The target is the KEOPS complex subunit Cgi121 from Halobacteriales, or possibly one domain of it.

Target sequence: MKTVTGRVTIDGDDDLQSFLDSLRRVGTDHDVLVQAFDARYIAGSAHLESALAHAKRSMERGENVADDLAVEVLCYAAGRRQIDRAMELGLGTGEQSVIVLIDGEREAAAAEGVAELVSAGSVAPSEERLTDFFGITRAERAATTGTLTDLVLERVALLDVEK

Starting binder sequence: MTIPERYLAKLKELVERARKIGAPDEEEYAKKYIRYNLGDPDLEIVKLAIERFDKIITAKEEALQ

All structures and binding effects described here are inferred by computation rather than measured.

The first mutant changes binder Y to W at position 36 and K to A at position 55. In helix 2, Y36 rests against target A157 and L158; in helix 3, K55 touches target A143 and hydrogen-bonds to its backbone. Our model estimates that the pair greatly diminishes binding. W36 extends to target V161 and binder Y33 settles against target E154, but A55 only grazes A143. The lost hydrogen bond or the larger ring could be responsible. The starting sequence remains the working design.

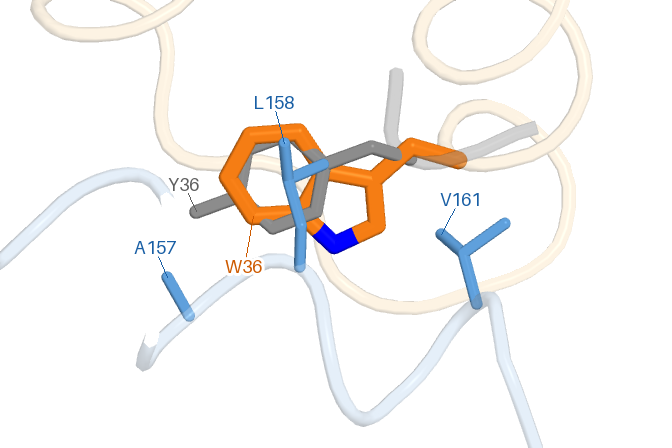
Y to W at position 36 near target A157, L158 and V161, with the old side chain gray, the new one orange and target residues blue. Only one of the repeated predictions is pictured each time, with dashes for its possible hydrogen bonds; the description keeps to bonds found in a majority of the models.

Next come Y to E at position 33 and I to G at position 45. Binder Y33 hydrogen-bonds to target E154 and touches L158, while I45, in helix 3, lies against E154. The predicted outcome for target engagement is a large loss, with no reliable placement of the binder. Glutamate may be repelled by E154, and glycine both removes packing and tends to destabilize helices. Both are discarded.

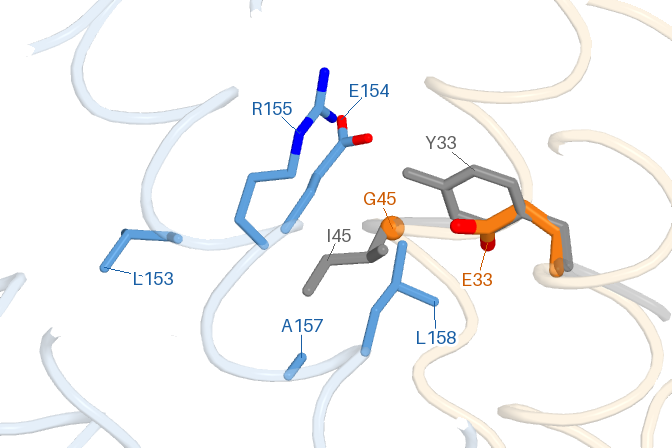
Substitutions at positions 33 and 45, superposed on the earlier pose, near target E154 and L158.

Another mutant combines I to T at position 45 with I to K at position 56. These helix 3 isoleucines contact target E154 and target A139, E140 and A143, respectively. Carrying both, the binder is predicted to interact far more weakly than the working design. Its position is uncertain, but making two nonpolar contacts polar plausibly costs packing. Neither is kept.

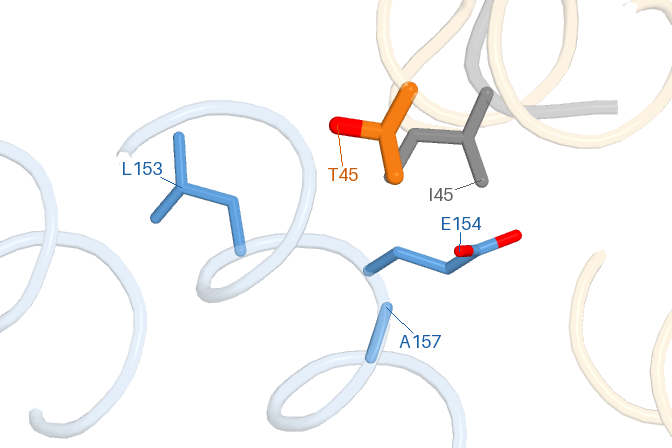
I to T at position 45 near target L153, E154 and A157.

K to R at position 32 is paired with R to Y at position 52. Binder K32, in helix 2, lies along target L158 and V161 and forms a salt bridge with E162. R52, in helix 3, bridges target E140 and E154 and touches A143, T144 and L151, with the like-charged R155 nearby. The model estimates sharply diminished binding and finds no dependable pose. Arginine preserves the charge at 32, so the tyrosine, which cannot form salt bridges, is the likelier cause. The pair is dropped.

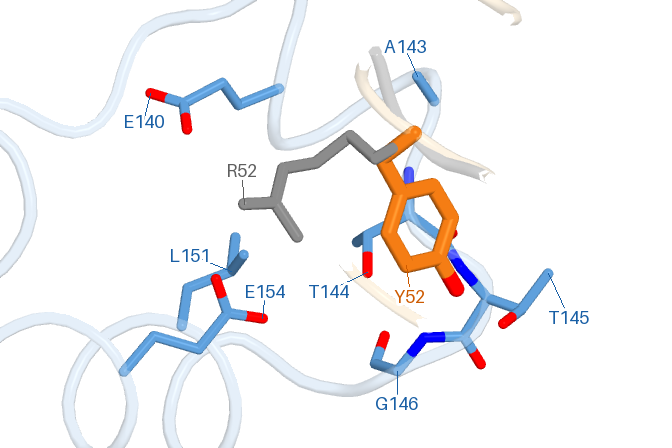
R to Y at position 52, superposed on the earlier pose, near target E140, L151 and E154.

The following substitutions are K to Y at position 32 and K to I at position 55, whose lysines engage target E162 and the A143 backbone, respectively. The computed outcome is a large loss of engagement, and the binding mode is unresolved. Neither new side chain can reproduce its predecessor's polar bond, which may explain the result. The working design stands.

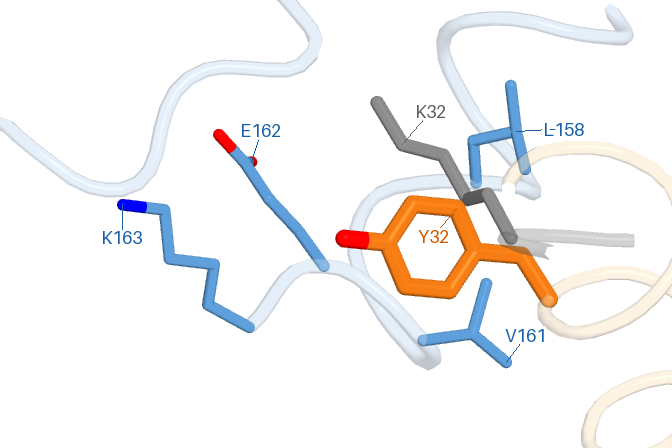
K to Y at position 32 near target L158, V161 and E162.

Within helix 3, I to V at position 45 accompanies L to R at position 48. I45 contacts target E154, whereas L48 only brushes T145 and E154. The modelled interaction is weaker than that of the working design. V45 still meets E154, R48 skims it without a salt bridge, and binder Y29 gains contact with target R155. These contacts do not clearly explain the decline, and the mutant is set aside.

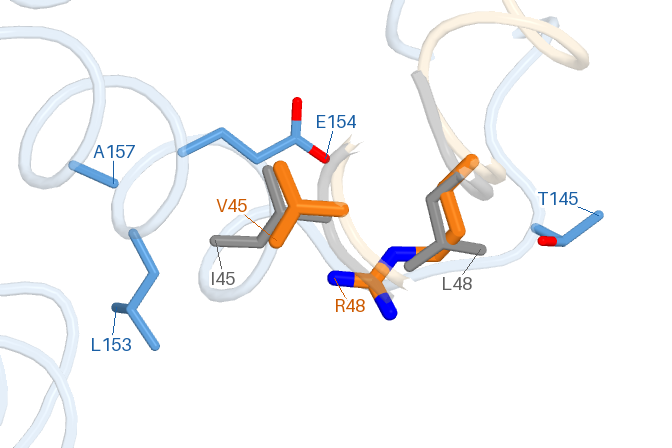
Substitutions at positions 45 and 48 near target T145, L153, E154 and A157.

R to K at position 35, in helix 2, is tested with I to G at position 45. The original residues lean on target V161 and E154, respectively. Our model estimates that binding falls steeply, leaving no trustworthy pose. Glycine at 45 is common to this mutant and an earlier one, which casts suspicion on it without isolating its effect. Neither substitution is retained.

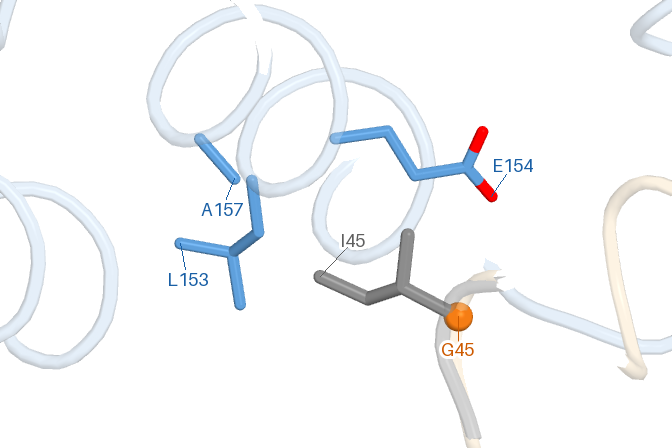
I to G at position 45, superposed on the earlier pose, near target L153, E154 and A157.

The next pair is Y to F at position 36 and R to Q at position 52. Y36 covers target A157 and L158, and R52 bridges target E140 and E154. For engagement, the prediction is a large loss, with the binder's placement uncertain. Phenylalanine keeps the ring, so removing the charge between two glutamates seems the more probable cause. Both are rejected.

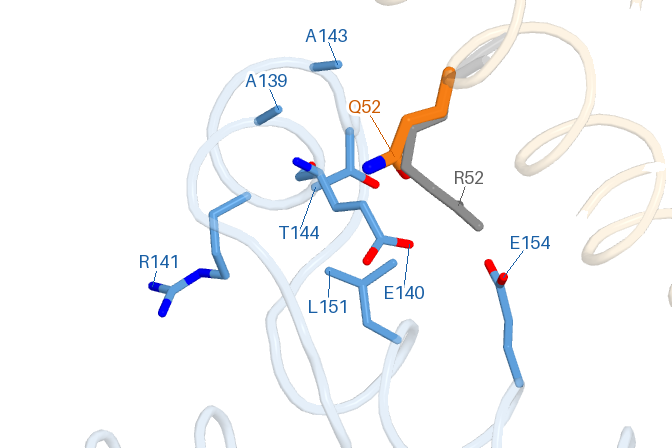
R to Q at position 52, superposed on the earlier pose, near target E140, L151 and E154.

T to S at position 2 is combined with R to K at position 52. T2 sits in a loop without steady target contact, while R52 pairs with target E140 and E154. This binder is predicted to interact more strongly than the working design. K52 keeps both salt bridges but leaves target L151, binder K32 loses contact with target L158 and V161, and S2 stays off the interface. Preserving the charge probably makes lysine acceptable, although the contacts do not explain the gain. The mutant becomes the working design.

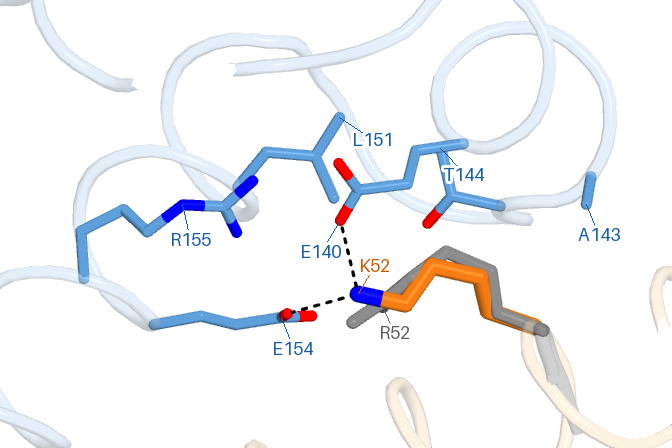
R to K at position 52 near target E140, L151, E154 and R155.

On this background, Y to Q at position 36 joins L to E at position 48. Y36 touches target A157 and L158, and L48 now rests against target D150. The model estimates greatly diminished binding and cannot place the binder reliably. Glutamine gives up aromatic packing, and glutamate may be repelled by D150. Neither is carried forward.

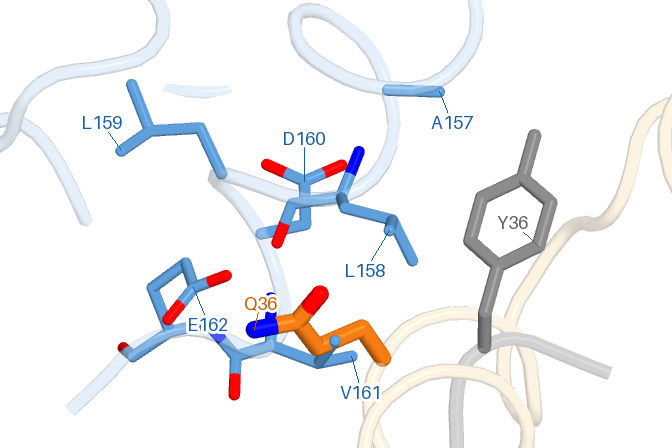
Y to Q at position 36, superposed on the earlier pose, near target A157, L158 and V161.

D to E at position 40 is tried with K to L at position 52. The binder loop residue D40 forms a salt bridge with target R61, and K52 with target E140 and E154. The expected outcome is a large loss of engagement, without a well-defined pose. Glutamate retains the charge at 40, whereas leucine would leave the two target carboxylates without their partner. The pair is discarded.

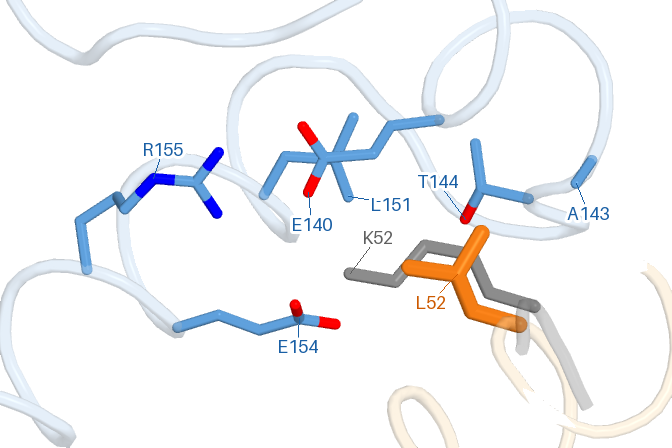
K to L at position 52 near target E140, L151 and E154.

Two neighbors change together, K to M at position 55 and I to F at position 56. Both touch target A143, and I56 also meets A139 and E140. The computed interaction is far weaker than the working design's. The new residues keep these partners. Binder K32, I45 and L48 gain contacts with target V161, L153 and T144, respectively, while Y36 loses L158. The binder may shift to accommodate the ring, but the cause is unclear. Neither is kept.

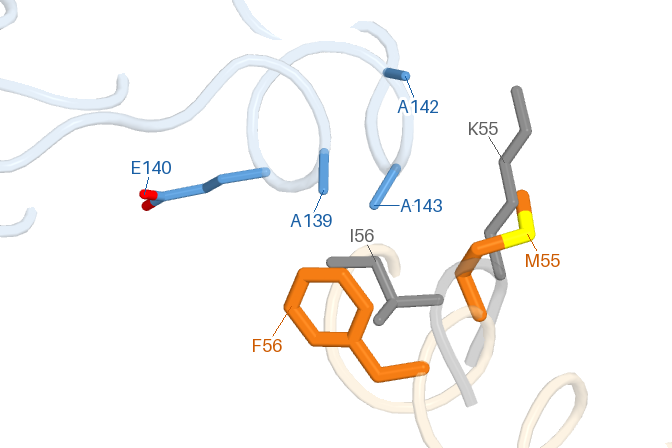
Substitutions at positions 55 and 56 near target A139, E140, A142 and A143.

A further mutant has R to I at position 35 and K to I at position 52. Here R35 touches target V161 and hydrogen-bonds to its backbone, while K52 bridges target E140 and E154. Our model estimates a severe drop in binding and gives no credible pose. Isoleucine side chains can supply neither polar interaction, a likely reason. The working design is unchanged.

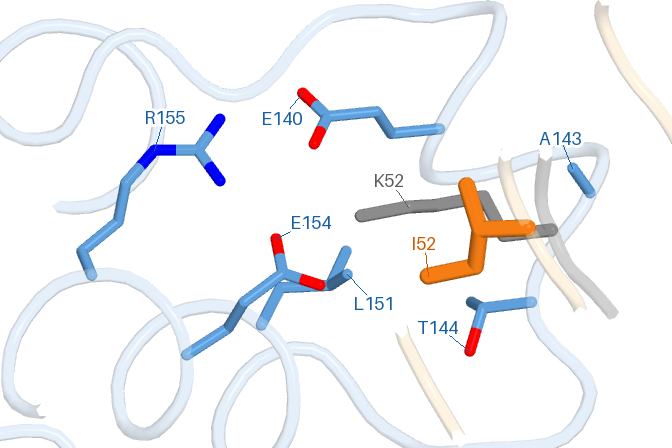
K to I at position 52 near target E140, L151 and E154.

In helix 2, Y to L at position 33 comes with N to L at position 37. Y33 hydrogen-bonds to target E154 and contacts L158; N37 has no steady target partner. The predicted outcome for engagement is an improvement. L33 retains L158, and L37 remains off the interface. Binder Y29 now hydrogen-bonds to E154, and both Y29 and K32 gain contact with L158. The smaller leucine may preserve nonpolar packing while letting Y29 take over the hydrogen bond, though L37 could also contribute. Both enter the working design.

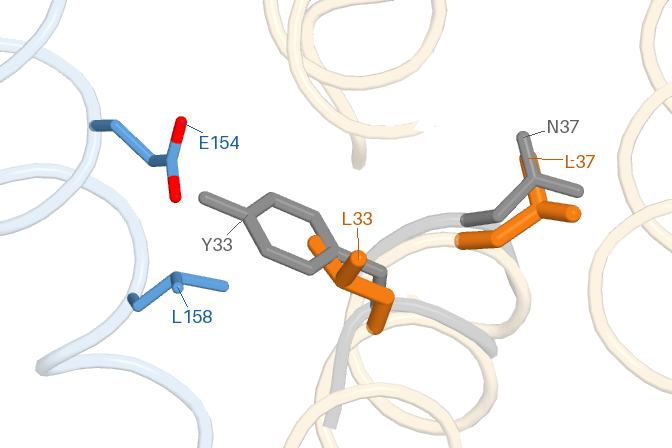
Substitutions at positions 33 and 37 near target E154 and L158.

K to F at position 32 is then paired with K to Q at position 52. K32 contacts target L158 and V161 and bridges to E162, while K52 bridges to target E140 and E154. Carrying these, the binder is expected to interact far more weakly, and its pose is unresolved. Losing both positive charges opposite acidic residues probably accounts for this. Both are dropped.

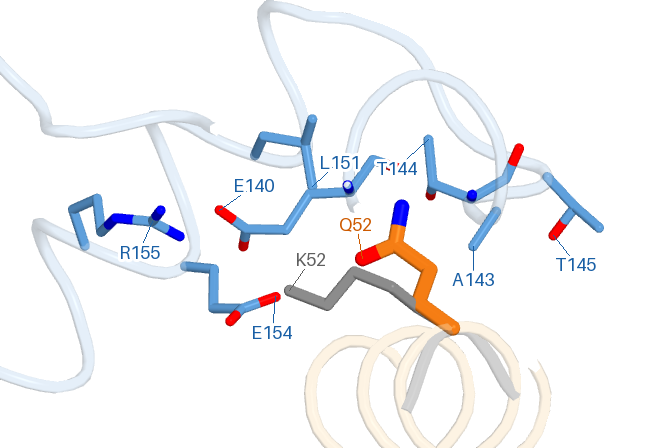
K to Q at position 52, superposed on the earlier pose, near target E140, L151 and E154.

Next are A to L at position 30, in helix 2, and A to E at position 59, in helix 3. Neither alanine contacts the target steadily. The model estimates that the pair boosts binding. The new side chains also stay clear of the target, but binder Y29 gains contact with target R155. An indirect effect on the binder's helices is possible, and neither substitution can be credited alone. This becomes the working design.

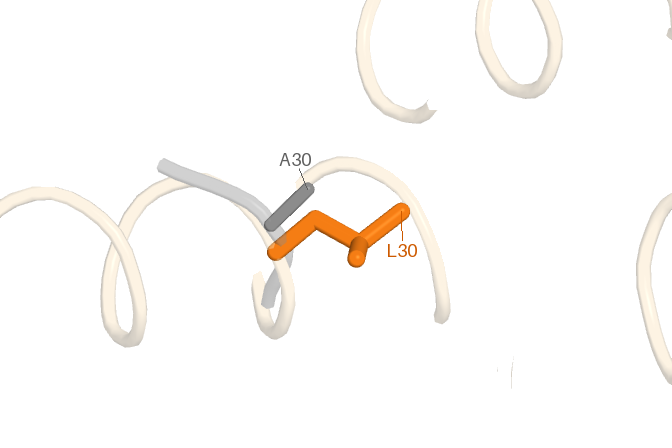
A to L at position 30, with no target residue close enough to be drawn.

K to L at position 32 accompanies D to S at position 40. K32 forms a salt bridge with target E162, and D40 now pairs with both target R57 and R61. The computed outcome is a large loss of engagement, with no reliable placement. Neutral residues would forfeit charge pairing at both sites, plausibly loosening the complex. Neither is retained.

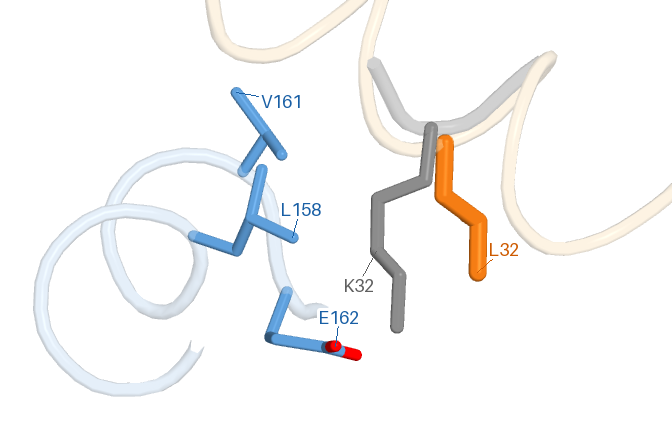
K to L at position 32, superposed on the earlier pose, near target L158, V161 and E162.

K to R at position 52 is combined with A to E at position 63. K52 bridges target E140 and E154 and touches T144 and L151; A63, in helix 3, has no steady target contact. The predicted interaction roughly matches that of the working design. R52 keeps these partners and adds target A143, while E63 stays off the interface. Binder L48 loses target D150, and binder E51 loses a hydrogen bond to target T145. Either basic residue appears to suit position 52. The working design stands.

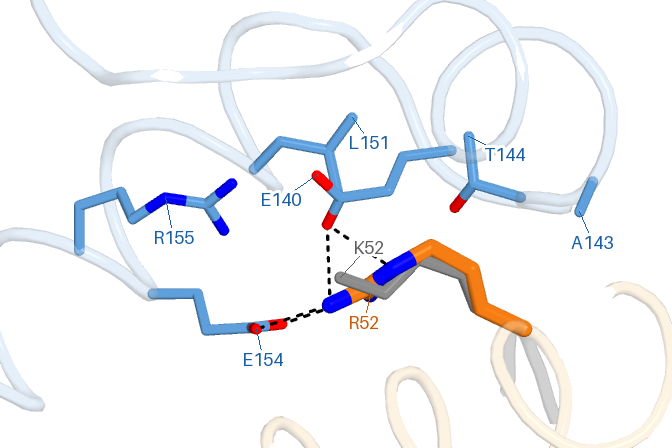
K to R at position 52 near target E140, A143, L151 and E154.

The best design carries S2, L30, L33, L37, K52 and E59. It is predicted to bind far better than the starting design, with a confidently modelled interface.

Final binder sequence: MSIPERYLAKLKELVERARKIGAPDEEEYLKKLIRYLLGDPDLEIVKLAIEKFDKIITEKEEALQ

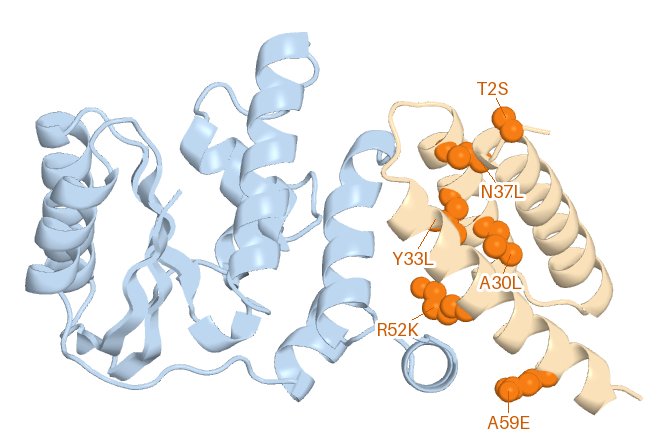
The final complex, with the target pale blue, the binder pale orange and side chains that differ from the start as orange spheres.

Against this target, the predictions favor charge pairing around a nonpolar patch, although paired substitutions leave individual contributions uncertain. Binder position 52 is best served by lysine or arginine between target E140 and E154, with K32 facing target E162 and D40 facing target R57 and R61. In helix 2, L33, R35 and Y36 cover the target's A157, L158 and V161 patch, and Y29 hydrogen-bonds to target E154 and R155. In helix 3, the favored arrangement sets I45 against target E154, L48 against D150, E51 in a hydrogen bond with T145, and K55 and I56 against the surface around A143. Substitutions away from the interface may also help, as the pair at 30 and 59 suggests.

The predictions disfavor mutants with a neutral residue at 32, 52 or 55, a smaller side chain at 45, a charge at 48, glutamate at 33, or replacements for Y36 and I56. Even conservative substitutions appear in mutants predicted to bind much worse, so similar chemistry or added contacts alone are no assurance of improvement.